Shaping a minibinder against RecO

The target was RecO, a DNA repair protein from a Verrucomicrobiota bacterium, and the sequence used may cover just one domain of it. The site lay toward the C-terminal end, on a mostly helical surface that mixed lysines and arginines with hydrophobic side chains.

Target sequence: MESTAAILLRKRKFSDTSLIVSWCTDSLGCIQTVAKGARRAKSPFAGKLDLFFEAEIQIARSRRSDLHTLTEVVLRNPFGGIRTNYLRTQVAAYFVELIEICTERDHREPELFALLRRAFTYLDANDPNLRAVTHFETELARITGVHDAKILKSNPAFALGNLFGKLPLTRTPLLKTLASLRLVGRNSVEPTK

Starting binder, 63 residues: SILYDFLAFLFEDYLEEYVDFFLDSEFYVPKGDEEKVMKILEKYMKKSPRLKKIYEEFLKENQ

Modelled complex:
Amino acid sequence: MESTAAILLRKRKFSDTSLIVSWCTDSLGCIQTVAKGARRAKSPFAGKLDLFFEAEIQIARSRRSDLHTLTEVVLRNPFGGIRTNYLRTQVAAYFVELIEICTERDHREPELFALLRRAFTYLDANDPNLRAVTHFETELARITGVHDAKILKSNPAFALGNLFGKLPLTRTPLLKTLASLRLVGRNSVEPTK
Amino acid sequence: SILYDFLAFLFEDYLEEYVDFFLDSEFYVPKGDEEKVMKILEKYMKKSPRLKKIYEEFLKENQ
Repeated sequence: MESTAAILLRKRKFSDTSLIVSWCTDSLGCIQTVAKGARRAKSPFAGKLDLFFEAEIQIARSRRSDLHTLTEVVLRNPFGGIRTNYLRTQVAAYFVELIEICTERDHREPELFALLRRAFTYLDANDPNLRAVTHFETELARITGVHDAKILKSNPAFALGNLFGKLPLTRTPLLKTLASLRLVGRNSVEPTK
Repeated sequence: SILYDFLAFLFEDYLEEYVDFFLDSEFYVPKGDEEKVMKILEKYMKKSPRLKKIYEEFLKENQ
């Protein structure tokens, strides 16, 4: 039995009674678990398994595969503010896609969970802007091995794309939306900060 | 390279205004293909006298 803080990245149907749940964890990297009985009317996990939730989880490690058994969930933070705004949800999902791309290459960086938790804490209370997104990309690039300061300052997402061979398809429309909203919100009269 | 110094300056101060340029150039910047990046920048400067002025002033100040 192993316990860790974790953020729920994805959930999907596994069977009529069970879910597969993907987690970004503080101490175990990114893992997949079967939540047995999660689809039953009296689920042992009722109210505790949804996208972006932070929880303390307990797992039983599988001897035969990388799919572990989820044995306990204690919800710590639902980040409910993310769900009150579609743009916040879009950015949270984009950050999850980036984390998933980085972990497909077997990157197990302890800072990934901390970065994602800080980002979700921000999105829980604030509408995102383009600078918040590029800051996350810069930190993720640094954590995953990009050290060239000129590349990080000029285009951190390009560094990620080169390292991992792809970027989320949602990136271009999301960035255009954020840039447009920022310019309209400024109205050319935004105070100089 | 002075081009890449300009890109860092533009990213820092004008990202939202020129996001389309950054999206169009994103696959060439890490490859170091300065000719292609410069061609894309020139395309945007033809559309935007303001961007052209920013670039020319940057070059002047960084002699």

All structures and binding outcomes here were computed by a predictive model, and none was measured. The starting binder had no reliable placement on RecO. At each step, a script made one or more replacements in the best design so far.

Step 1. The predicted effect of F11K on binding was negative. It swapped an aromatic ring in the binder's first helix for a flexible, positively charged chain. Neither version settled convincingly on the target, so no contact could explain the drop. Phe11 stayed.

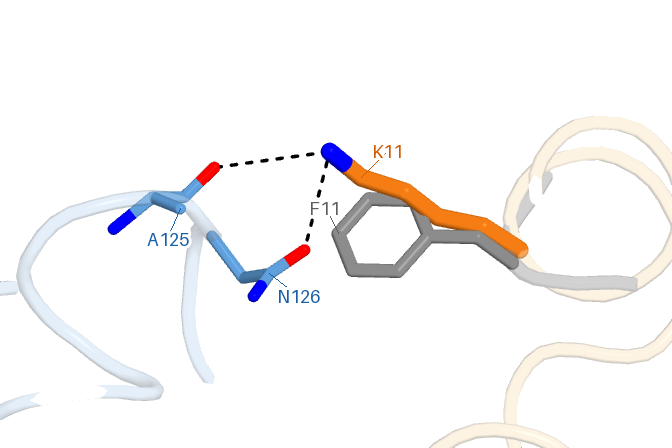
F11K near the target's Ala125 and Asn126, with the old binder laid onto the new pose, the old side chain gray, the new one orange and target residues blue. Only one of the repeated predictions is pictured each time, with dashes for its possible hydrogen bonds; a bond that most other predictions lack is treated as absent in the text.

Step 2. E16D against the best design so far was a tie in predicted binding. The replacement shortened a first-helix side chain by one carbon while preserving its negative charge. With both placements uncertain, the tie said little about what this position needed, and Glu16 was retained.

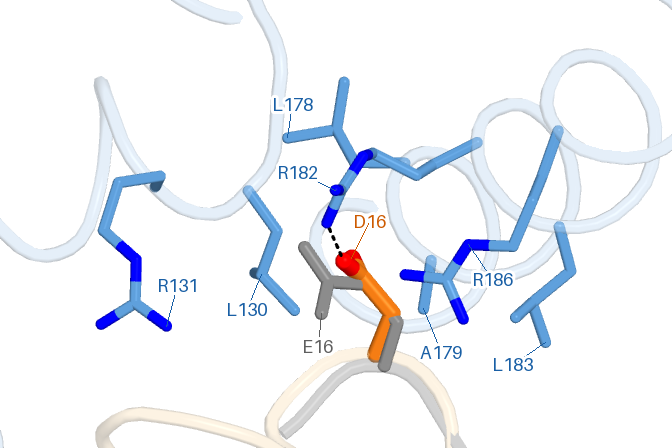
E16D with target residues including Leu130, Arg131, Arg182 and Leu183.

Step 3. The model estimated that L7Y boosted binding. The binder now took up a definite position, with Tyr7 in its first helix resting against the target's Ser154. A broad ring tipped with a hydroxyl may have suited this polar loop better than leucine did. Tyr7 was carried forward.

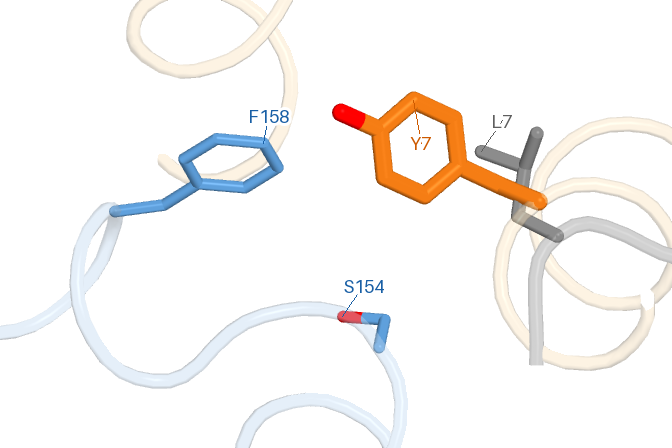
L7Y beside the target's Ser154 and Phe158.

Step 4. The computed effect of L15Y on binding was neutral. Leu15, in the first helix, had nestled against the target's Leu130 and Arg131, whereas tyrosine met only Leu130. The binder's Glu16 also lost touch with the target's Leu183. The larger ring brought no apparent benefit, and Leu15 remained.

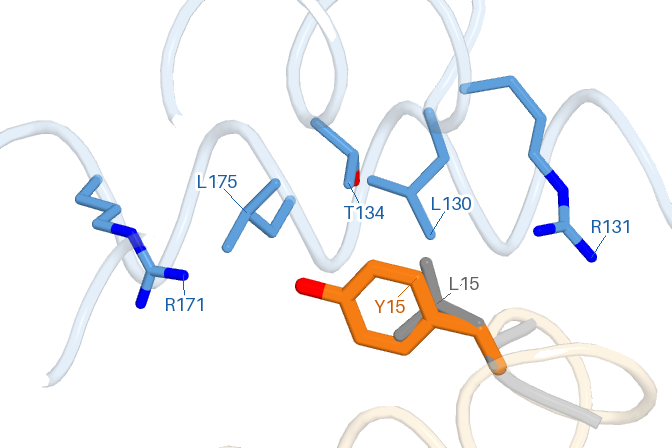
L15Y with target residues including Leu130, Arg131 and Thr134.

Step 5. Between L15P/F22R and the best design so far, predicted binding strongly favored the existing design. The variant no longer docked reliably. Both positions lay in the first helix, where Leu15 had touched the target's Leu130 and Arg131 and Phe22 had made no consistent contact. Proline could have distorted the helix, and arginine added positive charge opposite a basic surface, but their effects could not be separated. Both were discarded.

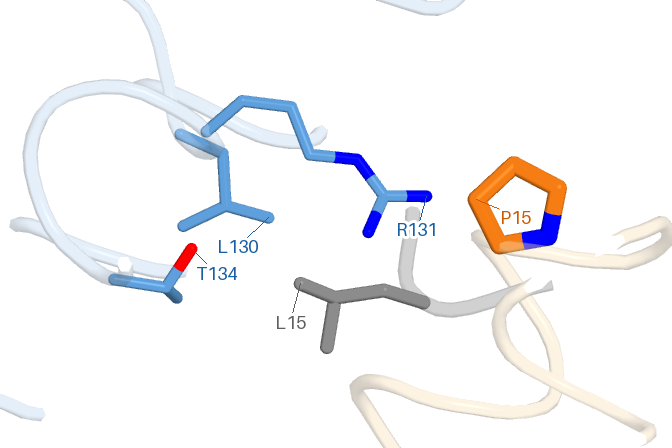
L15P near the target's Leu130, Arg131 and Thr134, with the variant laid onto the earlier design's pose.

Step 6. The model estimated that E16W sharply diminished binding. Glu16 had formed a salt bridge with the target's Arg131 and lain against Leu130, Ala179, Arg182 and Leu183, although it also sat near the like-charged Glu190. With tryptophan, the placement became uncertain. Losing the charge pair and forcing a bulky ring into a well-surrounded spot probably both hurt, so Glu16 stayed.

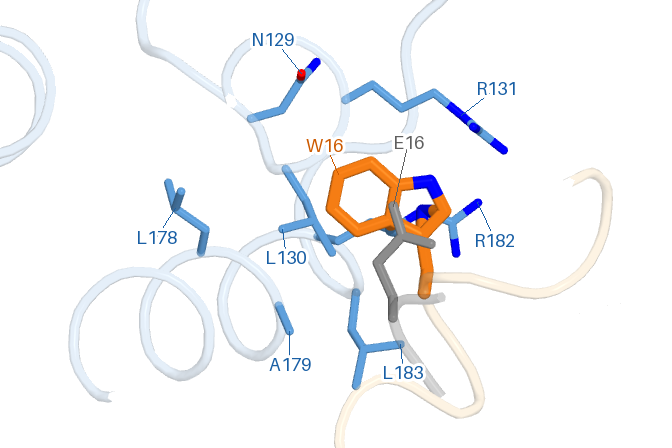
E16W among target residues including Leu130, Arg131, Ala179, Arg182 and Leu183.

Step 7. The predicted effect of G32Y on binding was strongly positive. Gly32, in a binder loop, had made no lasting contact, but tyrosine reached the target's Phe158. Pairing aromatic rings buries nonpolar surface, a likely source of the gain. Elsewhere, the binder's Tyr7 picked up the target's Asn155, while its Phe27 let go of the target's Leu167. Tyr32 joined Tyr7 in the best design so far.

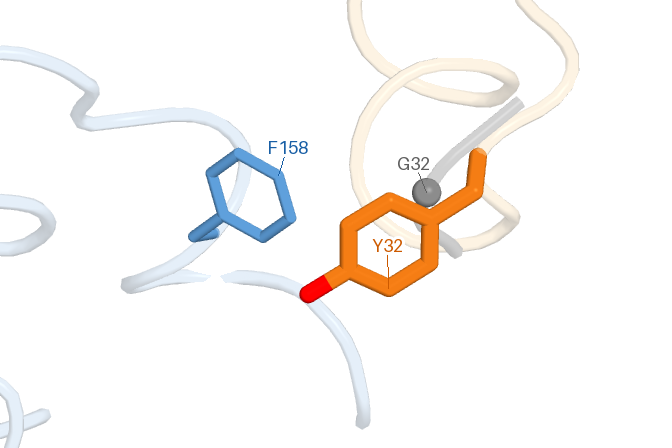
G32Y next to the target's Phe158.

Step 8. E17D and the best design so far came out level in modelled binding. Glu17, in the first helix, had paired with the target's Arg182 and touched Leu183. Aspartate formed a salt bridge with Arg186 instead. Having more than one arginine within reach apparently let either acid find a partner. Glu17 was left in place.

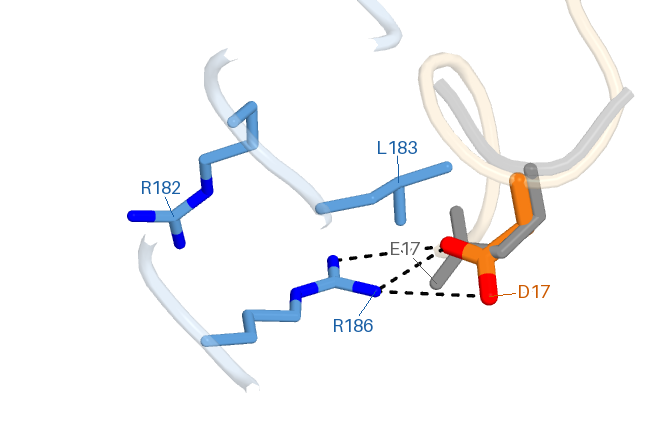
E17D with the target's Arg182, Leu183 and Arg186.

Step 9. The model estimated that F27L/P30I greatly weakened binding. In the binder's loop, Phe27 had leaned on the target's Phe164, while leucine found no regular partner. Pro30 had covered Ala157, Phe158, Gly161 and Phe164; isoleucine held on to Phe158 and Gly161, gave up the others and added Asn162. The binder's Glu16 also slipped off the target's Ala179. Losing the aromatic ring, proline's rigidity or both may have loosened the loop's fit, and neither replacement was kept.

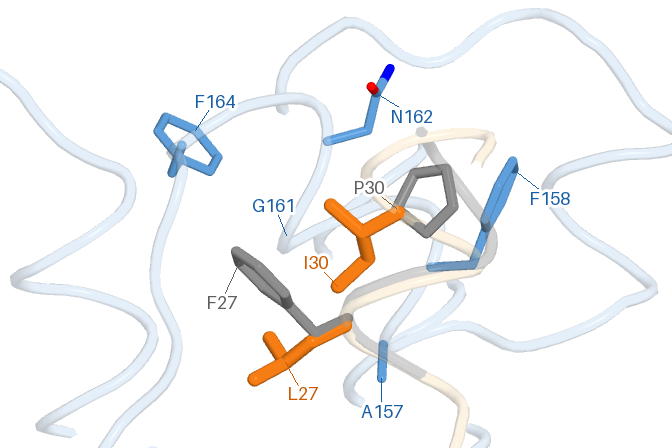
F27L/P30I with the target's Ala157, Phe158, Gly161, Asn162 and Phe164.

Step 10. The computed effect of D20R on binding was strongly negative. Asp20, in the first helix, had made a salt bridge with the target's Lys176, and the arginine variant had no dependable placement. Reversing the charge presumably turned attraction into repulsion. Asp20 was retained.

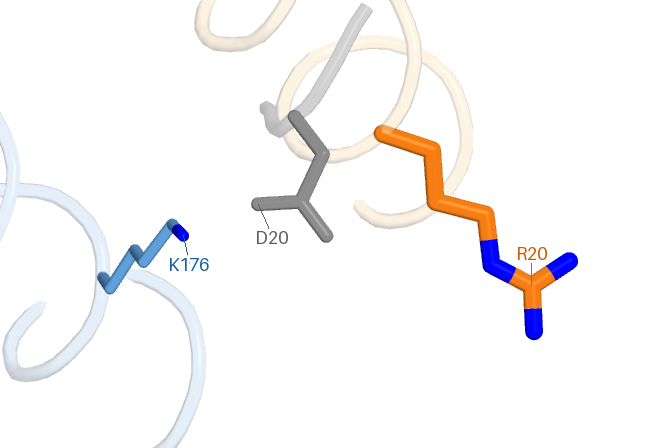
D20R near the target's Lys176.

Step 11. Comparing E16D/L23A with the best design so far gave the existing design a large advantage in predicted binding. Glu16 had bridged to the target's Arg131 amid its nonpolar contacts, and Leu23, farther along the same helix, had pressed against Lys176. With both shortened, the binder lost its defined position. The earlier tie for E16D came from a binder with no settled placement, so it could not shift the blame to L23A. Both were dropped.

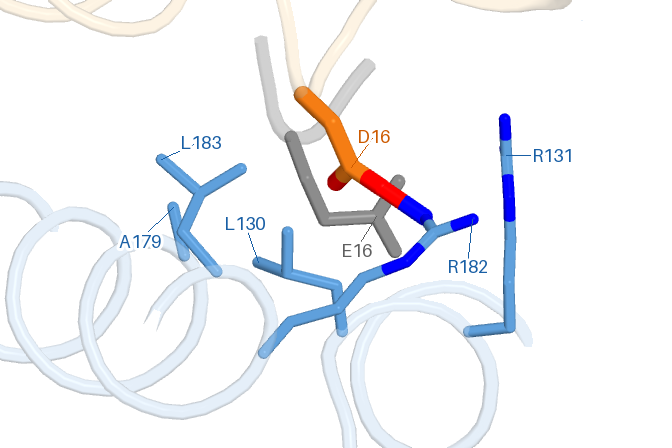
E16D with the target's Leu130, Arg131, Ala179, Arg182 and Leu183.

Step 12. The model estimated that L23P reduced binding by a wide margin. Leu23 had lain along the target's Lys176, whose long carbon chain can serve as a hydrophobic surface, and the proline variant could not be placed with confidence. Like alanine in step 11, proline lacked leucine's reach, and it may also have bent the helix. Leu23 stayed.

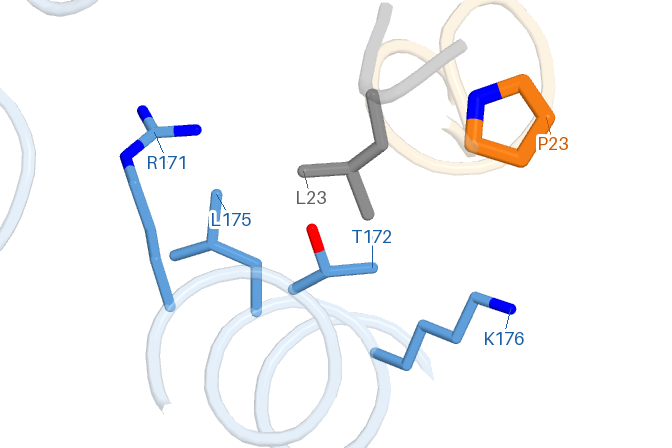
L23P with the target's Arg171, Thr172, Leu175 and Lys176.

Step 13. The predicted effect of A8Q/P30L on binding was heavily negative. Gln8 touched the target's Ser154 from the first helix, just as Ala8 had. In the loop, Leu30 met Phe158 and Asn162 but abandoned Pro30's contacts with Ala157, Gly161 and Phe164. The resemblance to step 9 suggested that proline suited this spot, although it was never replaced on its own. The pair was not carried forward.

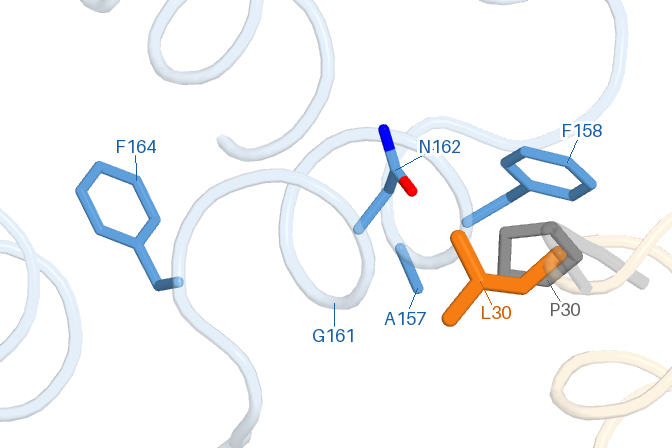
P30L with the target's Ala157, Phe158, Gly161, Asn162 and Phe164.

Step 14. L15Y, now in the design carrying Tyr32, fell behind the best design so far in modelled binding. As in step 4, tyrosine held the target's Leu130 but lost leucine's contact with Arg131. The contacts did not reveal why the same change was neutral then and harmful now. Tyrosine had helped in neither setting, and Leu15 remained.

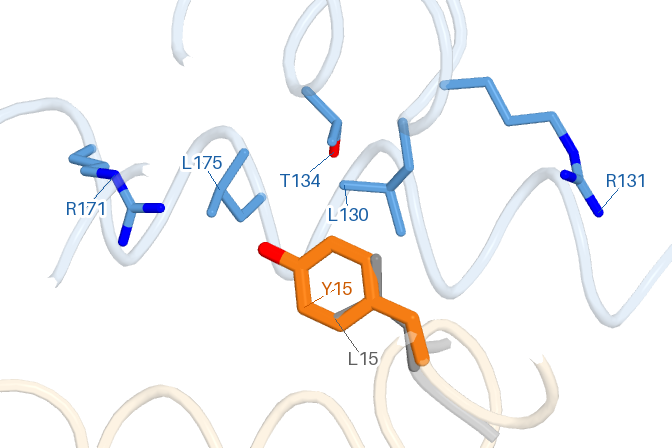
L15Y with the target's Leu130, Arg131, Thr134, Arg171 and Leu175.

Step 15. The model estimated that D13K/V37I greatly boosted binding. Position 13, in the first helix, only grazed the target's Arg131 as either aspartate or lysine. In the second helix, Val37 had made no stable contact, while the slightly larger isoleucine reached the target's Phe158. The binder's Tyr7 also gained Phe158, and its Tyr4 settled against the target's Lys150, hydrogen bonding to that residue's backbone. In exchange, the binder's Val29 and Pro30 left Phe158, and Glu16 left Ala179. Repacking around Phe158 was a plausible explanation, but neither replacement was tested alone. Both were carried forward.

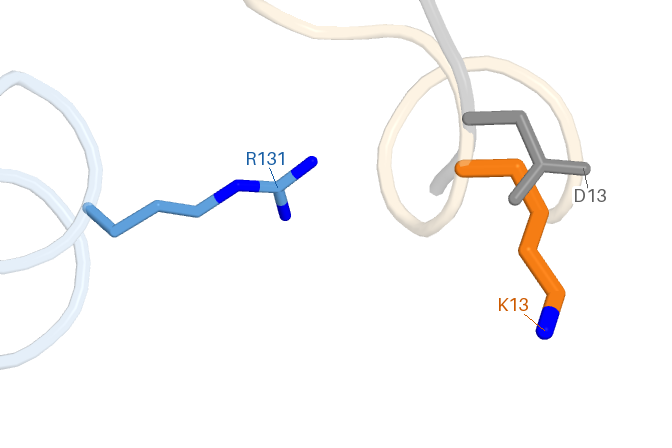
D13K near the target's Arg131.

Step 16. The computed effect of S25W/E26V on binding was strongly negative. Near the end of the first helix, Ser25 had just brushed the target's Asn155 and Phe158, while tryptophan lay against Ser154 and Asn155. Glu26 had hydrogen bonded to Asn155, formed a salt bridge with Arg171 and touched Ala157; valine offered only packing, on Ala157 and Phe158. The binder's Tyr4 lost its hydrogen bond to Lys150, and Tyr7 lost both its hydrogen bond and its packing with Asn155. Added contacts from the binder's Leu15 to Thr134, and from Glu16 to Ala179 and Leu183, apparently could not make up for those polar links. Either replacement could have been responsible, and both were rejected.

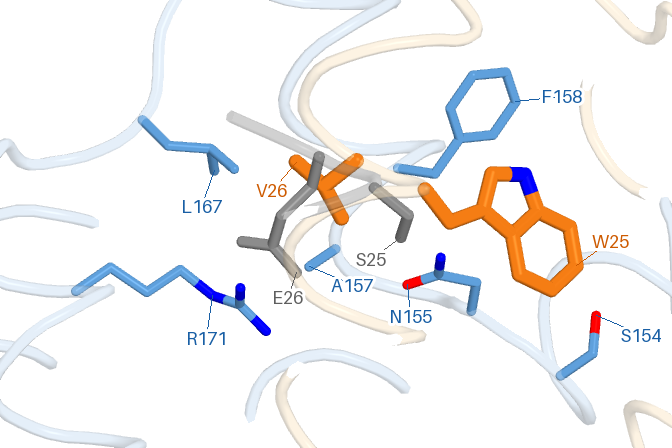
S25W/E26V with target residues including Ser154, Asn155, Ala157, Phe158 and Arg171.

The best design overall came from step 15 and carried L7Y/D13K/G32Y/V37I. It was predicted to bind far better than the start, with a confidently modelled interface.

Final binder: SILYDFYAFLFEKYLEEYVDFFLDSEFYVPKYDEEKIMKILEKYMKKSPRLKKIYEEFLKENQ

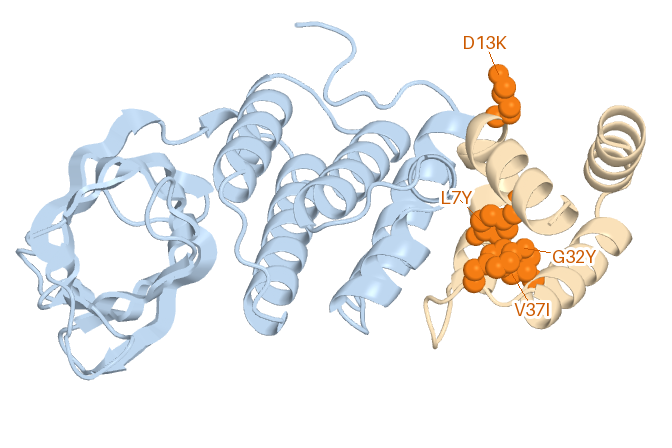
The whole final complex, with the target pale blue, the binder pale orange and the side chains that differ from the start as orange spheres.

The predictions favored a long first helix laid across RecO, with further nonpolar side chains gathered around the target's Phe158. The binder's Tyr7, Tyr32 and Ile37 all met that ring, and the tyrosines each improved predicted binding as single replacements. Along the helix, the model favored leucine at position 15, against the target's Leu130 and Arg131, and at 23, against Thr172, Leu175 and Lys176. The binder's Phe11 lay on the target's Thr134 and Ser154 to Pro156, while Ala8, Val19 and the loop's Pro30 added smaller nonpolar contacts.

The predictions also favored acids facing the target's basic residues: Glu16 with Arg131, Glu26 with Arg171 and Asp5 with Lys150, the last never tested. Asp20 was preferred to arginine, even though its bridge to Lys176 was not among the final contacts. Hydrogen bonds completed the interface, from the binder's Tyr7 and Glu26 to Asn155, from Tyr4 to the backbone of Lys150, and from the backbone of Phe11 and Glu12 to Arg131.

The changes to avoid, as modelled, were proline within the first helix, positive charge at 11 or 20, and bulkier rings at 15 or 16. Paired replacements that removed Pro30 or Glu26, or shortened Glu16 and Leu23 together, also fared badly. Added bulk paid off mainly where it reached new target surface while leaving the existing salt bridges and hydrogen bonds intact.